# Substitutions at a nanobody interface with a DUF4286 protein

The nanobody covered a helical surface of its target, a DUF4286 domain-containing protein from Bacteroidota. Two stretches of the target chain formed this surface, which mixed nonpolar side chains, including a tryptophan, a valine and two leucines, with acidic and basic ones.

Target sequence: MSKILYNVTVKIDHDVHEDWLRWMRRVHIPAIMETGMFIEHRISRLLGTDESDGFTYSIQYLSPNMTTYQLYQEKHAYLLQKDHQDRYKGKFVAFRTLMKVL

Starting nanobody: EVQLVESGGGLVQPGGSLRLSCAASGFDFEYYSMSWVRQAPGKGLEWVATILSSGSGTDYVDSVKGRFTISRDNAKKSLYLQMNSLRAEDTAVYYCAKGIARYNIGGYRGQGTLVTVSS

Predicted structure:
Amino acid sequence: MSKILYNVTVKIDHDVHEDWLRWMRRVHIPAIMETGMFIEHRISRLLGTDESDGFTYSIQYLSPNMTTYQLYQEKHAYLLQKDHQDRYKGKFVAFRTLMKVL
Amino acid sequence: EVQLVESGGGLVQPGGSLRLSCAASGFDFEYYSMSWVRQAPGKGLEWVATILSSGSGTDYVDSVKGRFTISRDNAKKSLYLQMNSLRAEDTAVYYCAKGIARYNIGGYRGQGTLVTVSS
Repeated sequence: MSKILYNVTVKIDHDVHEDWLRWMRRVHIPAIMETGMFIEHRISRLLGTDESDGFTYSIQYLSPNMTTYQLYQEKHAYLLQKDHQDRYKGKFVAFRTLMKVL
Repeated sequence: EVQLVESGGGLVQPGGSLRLSCAASGFDFEYYSMSWVRQAPGKGLEWVATILSSGSGTDYVDSVKGRFTISRDNAKKSLYLQMNSLRAEDTAVYYCAKGIARYNIGGYRGQGTLVTVSS
């Protein structure tokens, strides 16, 4: 079965960027990994983007298959996404891409 | 060092109420979701409730919905569980746990506080 790469692209406002990155790496990404639904993660800063109003990051989570990814969405995603939303409301935009690893 | 100290347990009659407290230290409490888990005599650990870091979202095991309320005070680094309409089956040691503990009771938890619901 093909692995699934779940990518979250976040543009985060300058004034919360340092706090957001610290919280993402220390708290939020670990909480997502602790669900047991992903086997790897990577956070990267996007280069060559318009940075006039924020910095852009890609956070990728590798799921072993589509069934496990769908379980994450069904059981865990809402509360974890709400945690991020409530903490940084009005300070970010996010875009999600789901990819099949060949 | 992470420390979680639970208190507020005791003996209560069915239908009664108790309020559990958890004092947290050694970590940035306001950054983390927090949970209550419990262990009834001779049983495994059961997740009871979770509250998000901001306090804006909560989730509960079905058996306690409408009776228990989880809350937090980030300034005091404290977590609470208000337990109303207690039943004999709520008898357990209750633990404060760092993080979202649903399906994955990992991470650090305290020593627990015993709640006994009996006539």

Structures and outcomes were computed, not measured, with each effect reflecting how a structure prediction model scored the interface. Numbering is sequential along each chain.

In the starting model, the binder's CDR1 formed a salt bridge from D28 to target R26. Binder Y31 hydrogen-bonded to target D19 and lay against target W23, V27 and R87, while binder Y32 also met V27. In CDR2, L52 rested on target L79 and D83, and S53 and S56 hydrogen-bonded to target D83 and D86, respectively. CDR3 placed Y103 against target H76. Each variant was made from, and compared with, the best design so far, called the template.

## 1. S54D

S54D was computed to be strongly unfavorable. Binder S54 had grazed target D86, whereas the variant could not be placed with confidence. Repulsion between neighboring carboxylates was a plausible cause. The starting design remained the template.

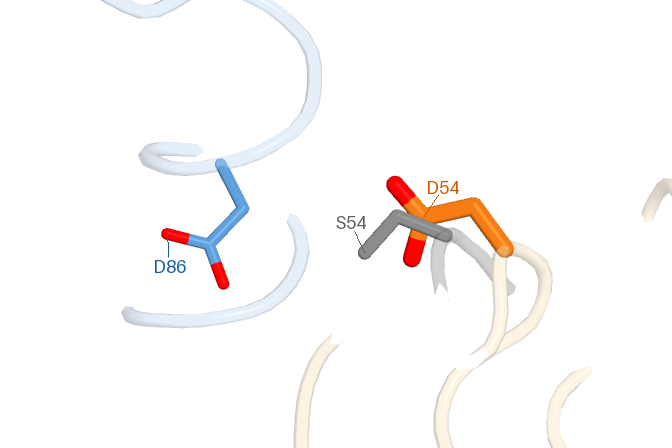
S54D beside target D86, with the old side chain in gray, the new one in orange and the target in blue. In every panel, a dashed line is a polar contact in that particular model; some don't hold up in repeat predictions, and the text doesn't count them.

## 2. S33A/L52G

S33A/L52G was computed to be favorable and became the template. Binder position 33 stayed in marginal contact with target D83. G52 gave up the leucine's packing against target L79 and D83, but the backbones of binder E30 and S53 gained hydrogen bonds to target R87 and D83, respectively. Removing bulk may have let the loops settle against the helix, although neither substitution was tested alone.

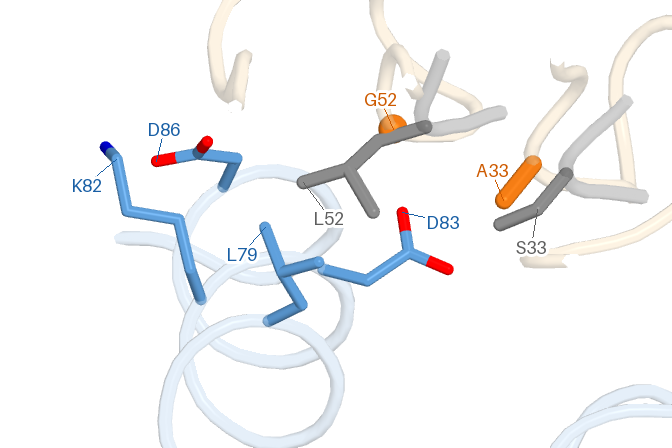
L52G and S33A with target L79, K82, D83 and D86.

## 3. S54T

S54T was computed to be favorable and was carried forward. Where the serine had only brushed target D83 and D86, the threonine packed against target D86 and R87. Its extra methyl group probably filled space beside these side chains without adding the charge that aspartate had brought.

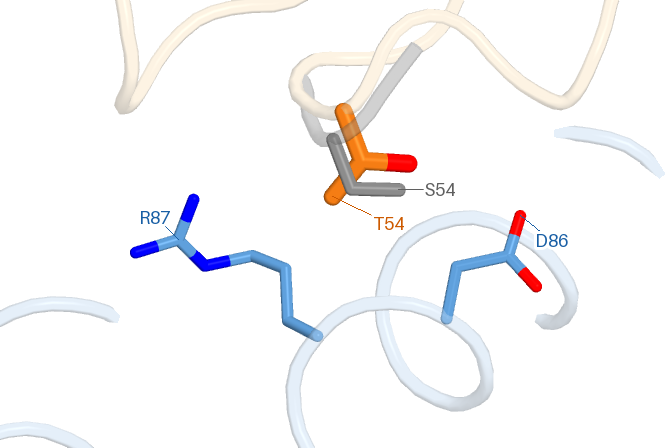
S54T beside target D86 and R87.

## 4. Y32F/S53Y/S56R

The computed effect of Y32F/S53Y/S56R was strongly unfavorable, and the template was kept. Binder Y32 had rested on target V27 and binder S56 on target D86, while binder S53 had hydrogen-bonded to target D83 and R87. No reliable arrangement emerged for the variant. A tyrosine ring may have been too large for the serine's polar site, but the three effects were not separated.

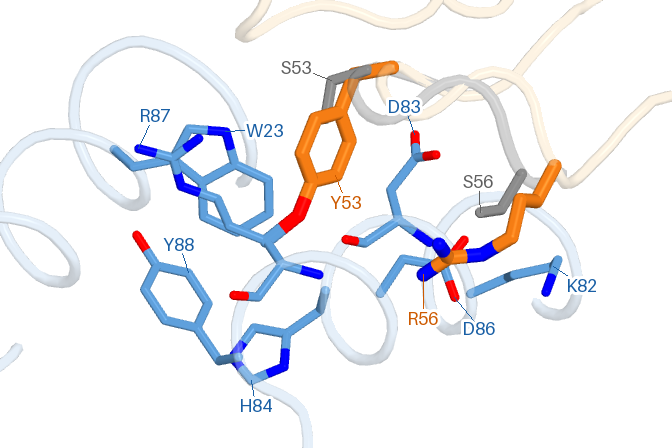
S53Y and S56R among target residues including W23, D83, D86 and R87.

## 5. D28Q/T50F

D28Q/T50F was computed to be unfavorable and was dropped. Binder position 28 still skimmed target R26, and F50 lay against target L79 as the threonine had. Elsewhere, binder T54 and S56 lost their packing against target D86, which gained a hydrogen bond to the backbone of binder G57. The larger ring may have shifted CDR2, though D28Q could also have contributed.

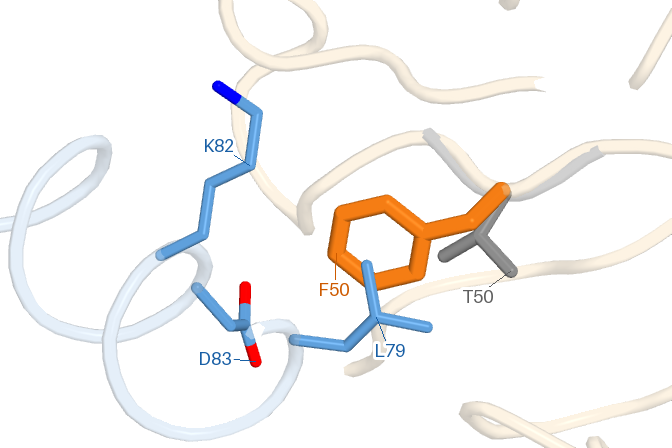
T50F with target L79, K82 and D83, the old binder superimposed on the new pose.

## 6. G52K

G52K was computed to be strongly unfavorable, so glycine stayed. Binder G52 had made only slight contact with target D83, and the lysine variant had no dependable placement. Although lysine can pair with aspartate, its long, charged side chain probably could not be accommodated where the loop approached the helix.

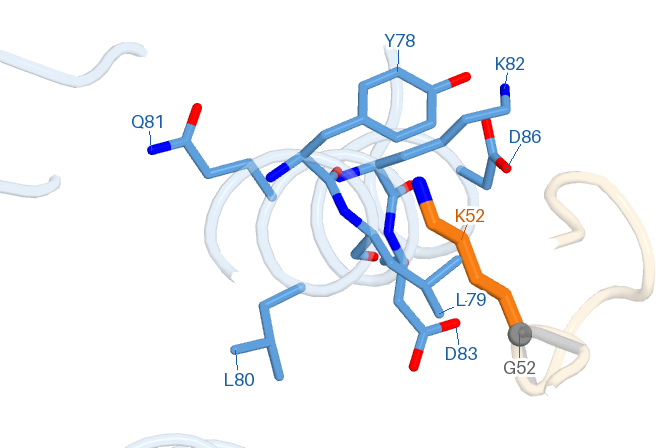
G52K superimposed on the earlier design's pose, near target L79, K82, D83 and D86.

## 7. T54Y/S56Y

Together, T54Y/S56Y were computed to be strongly unfavorable and were discarded. Binder T54 and S56 had both lain against target D86, with T54 also reaching target R87. The variant's position was too uncertain for contacts to be assigned. Two aromatic rings may have crowded a turn that had fitted through small side chains.

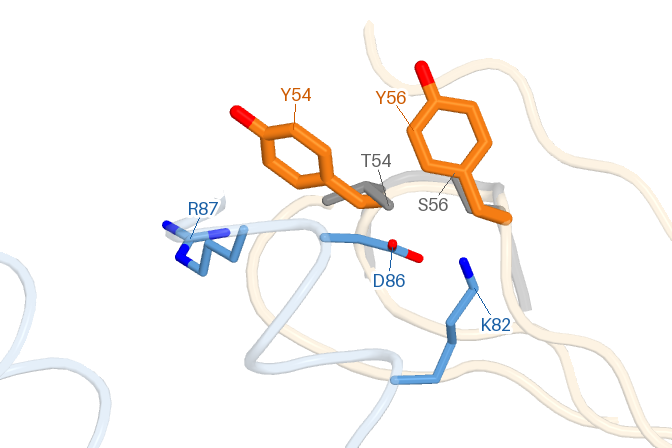
T54Y and S56Y with target K82, D86 and R87.

## 8. D28E/G52P/N104S

D28E/G52P/N104S was computed to be strongly unfavorable, leaving the template unchanged. Binder D28, G52 and N104 had made only glancing contacts with target R26, D83 and E34, respectively, and the variant yielded no trustworthy complex. Distortion of CDR2 was one possible reason, since proline forbids many backbone conformations open to glycine.

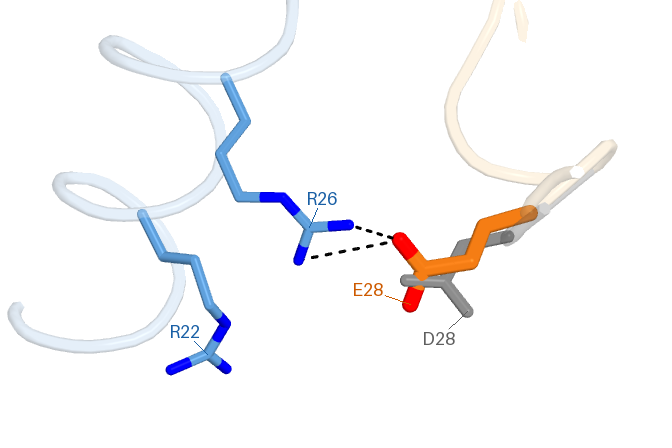
D28E near target R22 and R26.

## 9. S56R/I100P

S56R/I100P was computed to be neutral and was not adopted. Binder R56 packed against target D86 as the serine had, while binder P100 exchanged the isoleucine's contacts with target L79 and L80 for one with target A31. The tolerance of arginine here made it a less likely cause of the loss in variant 4.

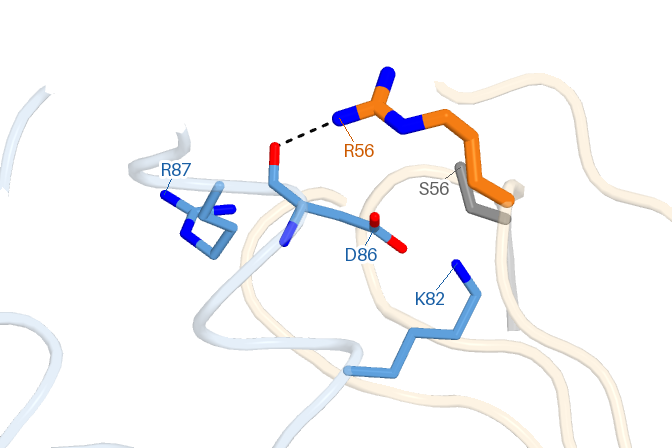
S56R with target K82, D86 and R87.

## 10. Y103Q

Y103Q made no appreciable computed difference. The glutamine preserved the tyrosine's packing against target H76, added a hydrogen bond to it and reached target T35. These added contacts brought no evident benefit, and the template retained tyrosine.

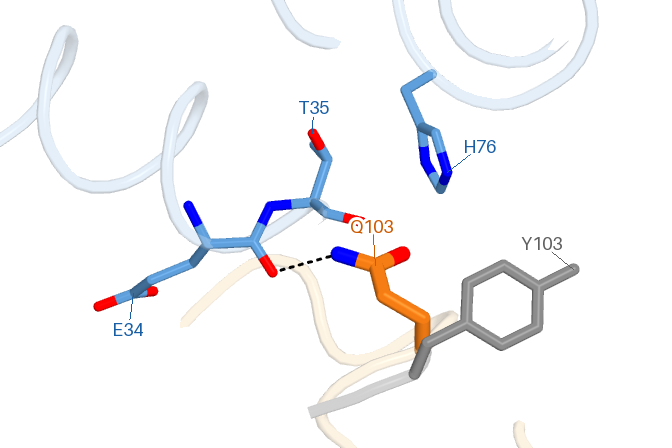
Y103Q with target E34, T35 and H76.

## 11. S56D/Y103T

S56D/Y103T was computed to be neutral, and the template stood. Binder T103 still met target H76, and binder D56 packed against target D86 despite their like charges. The contrast with S54D suggested that the cost of a carboxylate near D86 depended on its place in the loop.

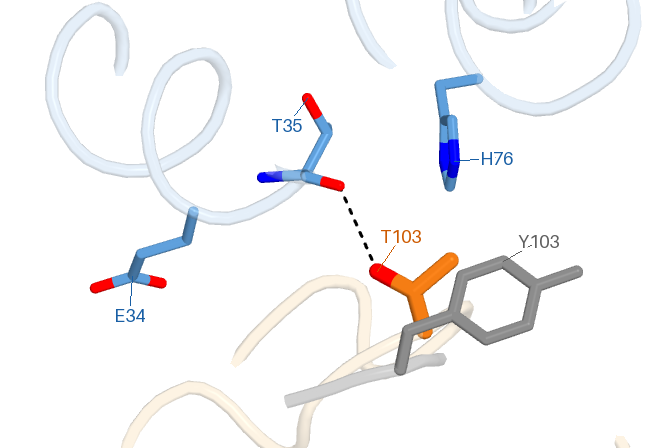
Y103T with target E34, T35 and H76.

## 12. Y31T/N104Y

Y31T/N104Y was computed to be unfavorable and was set aside. Binder T31 kept the backbone hydrogen bond and packing with target W23, but lost the tyrosine's hydrogen bonds to target D19 and R22 and its contact with target R87. Binder position 104 scarcely reached target E34 in either form. The contacts thus pointed to the shorter side chain at position 31, without proving it responsible.

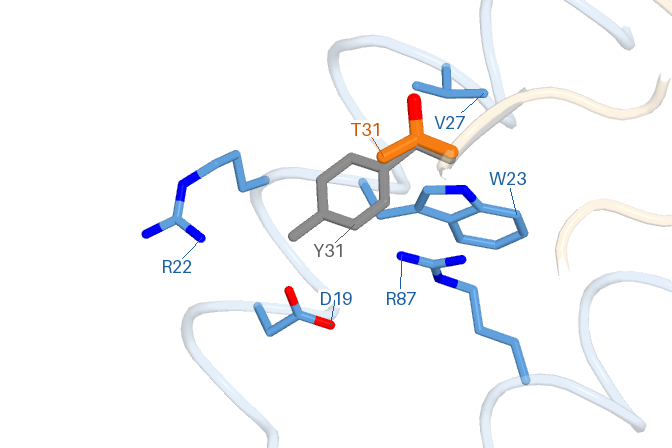
Y31T with target D19, R22, W23, V27 and R87.

## 13. S56R/G57S

S56R/G57S was computed to be favorable and became the template. Binder G57 had only grazed target L79, K82 and D86, whereas S57 packed against K82 and hydrogen-bonded to D86. Binder R56 maintained contact with D86, although binder Y31 lost its packing against target R87. Because S56R had been part of a neutral variant, the new hydroxyl at position 57 was the likelier contributor, but it was not tested alone.

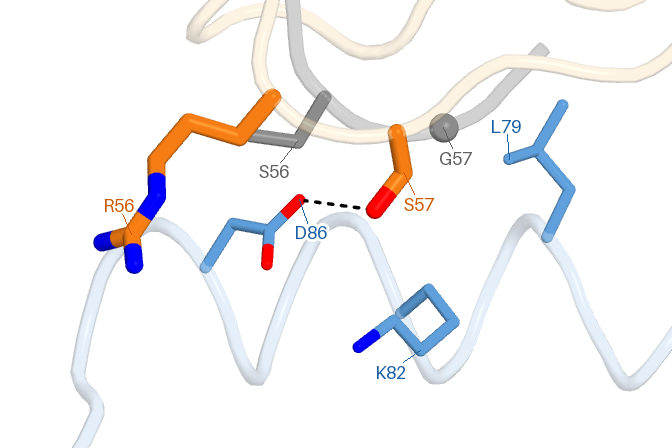
G57S and S56R with target L79, K82 and D86.

## 14. T58S/I100P/Y103A

The computed effect of T58S/I100P/Y103A was favorable, and all three substitutions were carried forward. Binder position 100 moved its contact from target L80 to target A31. Binder T58 and Y103 had lacked persistent contacts in the preceding template; S58 now brushed target Y78 and L79, and A103 brushed target T35 and H76. A stiffer, less bulky CDR3 may have fitted better, but these light contacts did not clearly explain the gain.

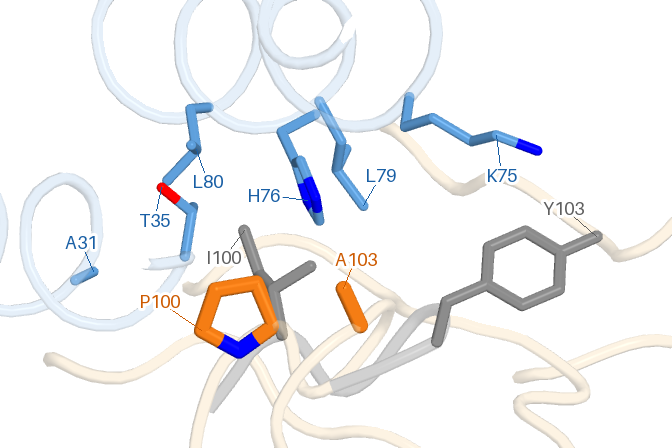
Y103A and I100P with target A31, T35, K75, H76, L79 and L80.

## 15. E30D/Y32F/S58M

E30D/Y32F/S58M was computed to be neutral and was not retained. Binder D30 kept the backbone hydrogen bond to target R87, F32 still covered target V27, and M58 remained at the edge of target Y78 and L79. Binder Y31 gained a hydrogen bond to target D19 and packing against V27. The hydroxyl of binder Y32 appeared dispensable, leaving S53Y the main suspect in variant 4.

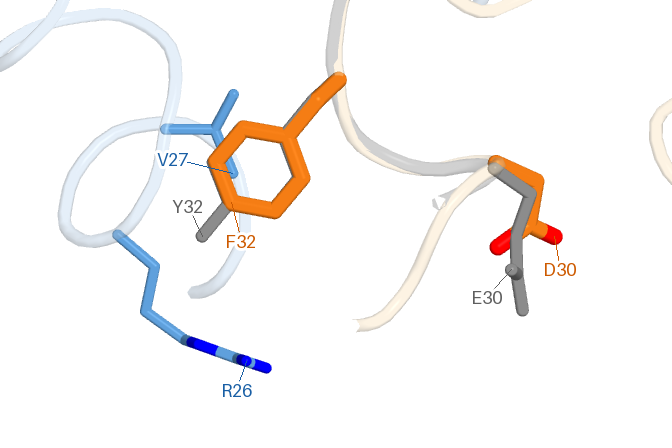
Y32F and E30D near target R26 and V27.

## 16. D28E/E30D

For D28E/E30D, the computed effect was neutral, so the template stayed. Binder D28 had no lasting contact, whereas the longer E28 formed salt bridges with target R22 and R26. Binder D30 preserved the backbone bond to target R87, and binder Y31 gained hydrogen bonds to target D19 and R22 and packing against target V27. The salt bridges may have repaid little more than the cost of displacing water.

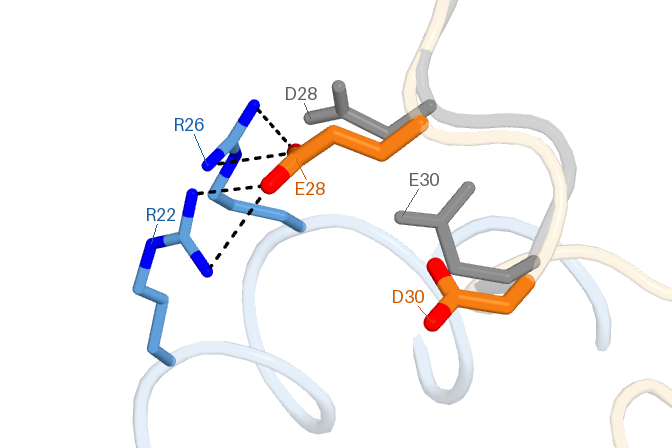
D28E and E30D near target R22 and R26.

## 17. T50L/G52K

T50L/G52K was computed to be strongly unfavorable and was rejected. Binder T50 had rested on target L79, with binder G52 just reaching target L79 and D83. The model could not settle on a placement for the variant. This echoed G52K alone, so little could be learned about leucine at position 50.

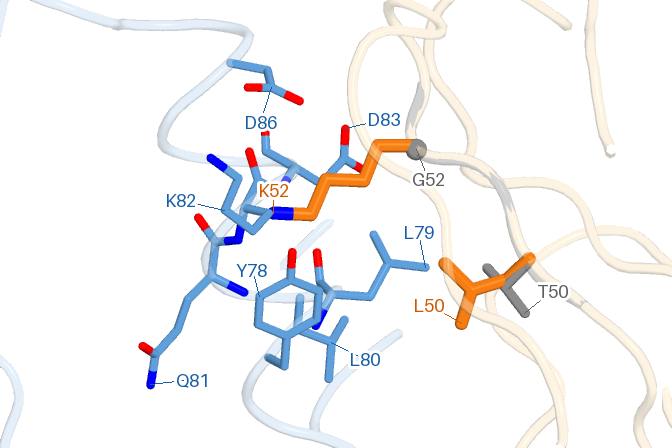
G52K and T50L superimposed on the earlier design's pose, near target L79, K82, D83 and D86.

## 18. Y31F/P100G

Y31F/P100G was computed to be unfavorable, and neither substitution was kept. Binder F31 retained the backbone bond and packing with target W23 but lost contact with target R87. Binder G100 lost the proline's contact with target A31, although binder A101 now met target T35. The missing hydroxyl, a more flexible CDR3 or both could have been responsible.

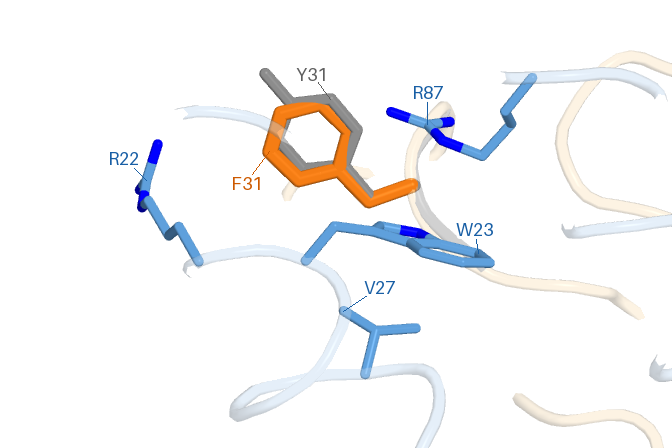
Y31F with target R22, W23, V27 and R87.

## 19. T54S/D59S

T54S/D59S was computed to be strongly unfavorable and was not adopted. Binder T54 had packed against target D86 and R87, whereas S54 only skimmed target D83 and D86, and binder S53 lost its hydrogen bond to R87. Binder position 59 shifted a faint contact from target Y78 to L79. Taken with variant 3, this suggested that the threonine methyl helped seat the loop, though D59S may have added to the loss.

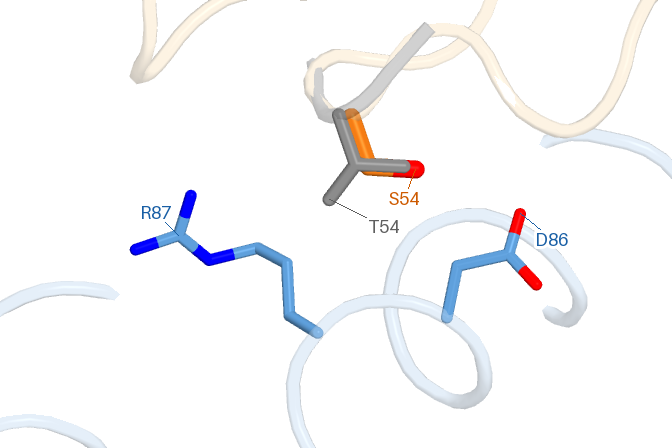
T54S beside target D86 and R87.

## The resulting design and the preferences of the target

Variant 14 was the best design overall. It carried S33A/L52G/S54T/S56R/G57S/T58S/I100P/Y103A, had a confidently predicted interface, and was computed to be far more favorable than the starting nanobody.

Final sequence: EVQLVESGGGLVQPGGSLRLSCAASGFDFEYYAMSWVRQAPGKGLEWVATIGSTGRSSDYVDSVKGRFTISRDNAKKSLYLQMNSLRAEDTAVYYCAKGPARANIGGYRGQGTLVTVSS

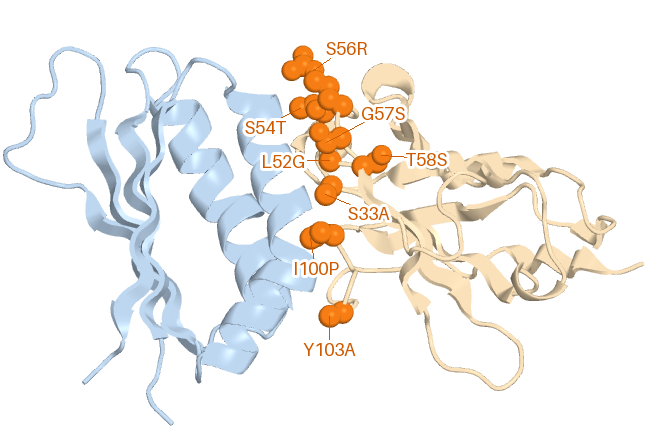
The whole final complex, with the target in pale blue, the binder in pale orange and side chains that differ from the start as orange spheres.

The predictions favored a CDR2 fitted closely to target K82, D83, D86 and R87, mostly through small side chains. Glycine suited binder position 52, while binder S53 hydrogen-bonded to D83 and R87, T54 packed against D86 and R87, and S57 met K82 and bonded to D86. Nearby, binder T50 covered target L79.

In CDR1, the predictions favored tyrosine at position 31, against target W23 and R87, and accepted either tyrosine or phenylalanine at 32, over target V27. Binder position 30 bonded to R87 through its backbone. In CDR3, P100 met target A31, and R102 lay against target H76 and bonded to the backbone of target K75 despite the like charge. Binder positions 56 and 103 accepted varied chemistry, and extra polar contacts from 28 or 103 brought no predicted gain.

The predictions argued most directly against lysine at binder position 52 and aspartate at 54. On the less certain evidence of combined substitutions, they also disfavored proline at 52, aromatic rings at 50, 53 or 54, replacement of Y31, and glycine at 100. Above all, they favored a compact CDR2 bearing small hydroxyl side chains against the target's charged helix.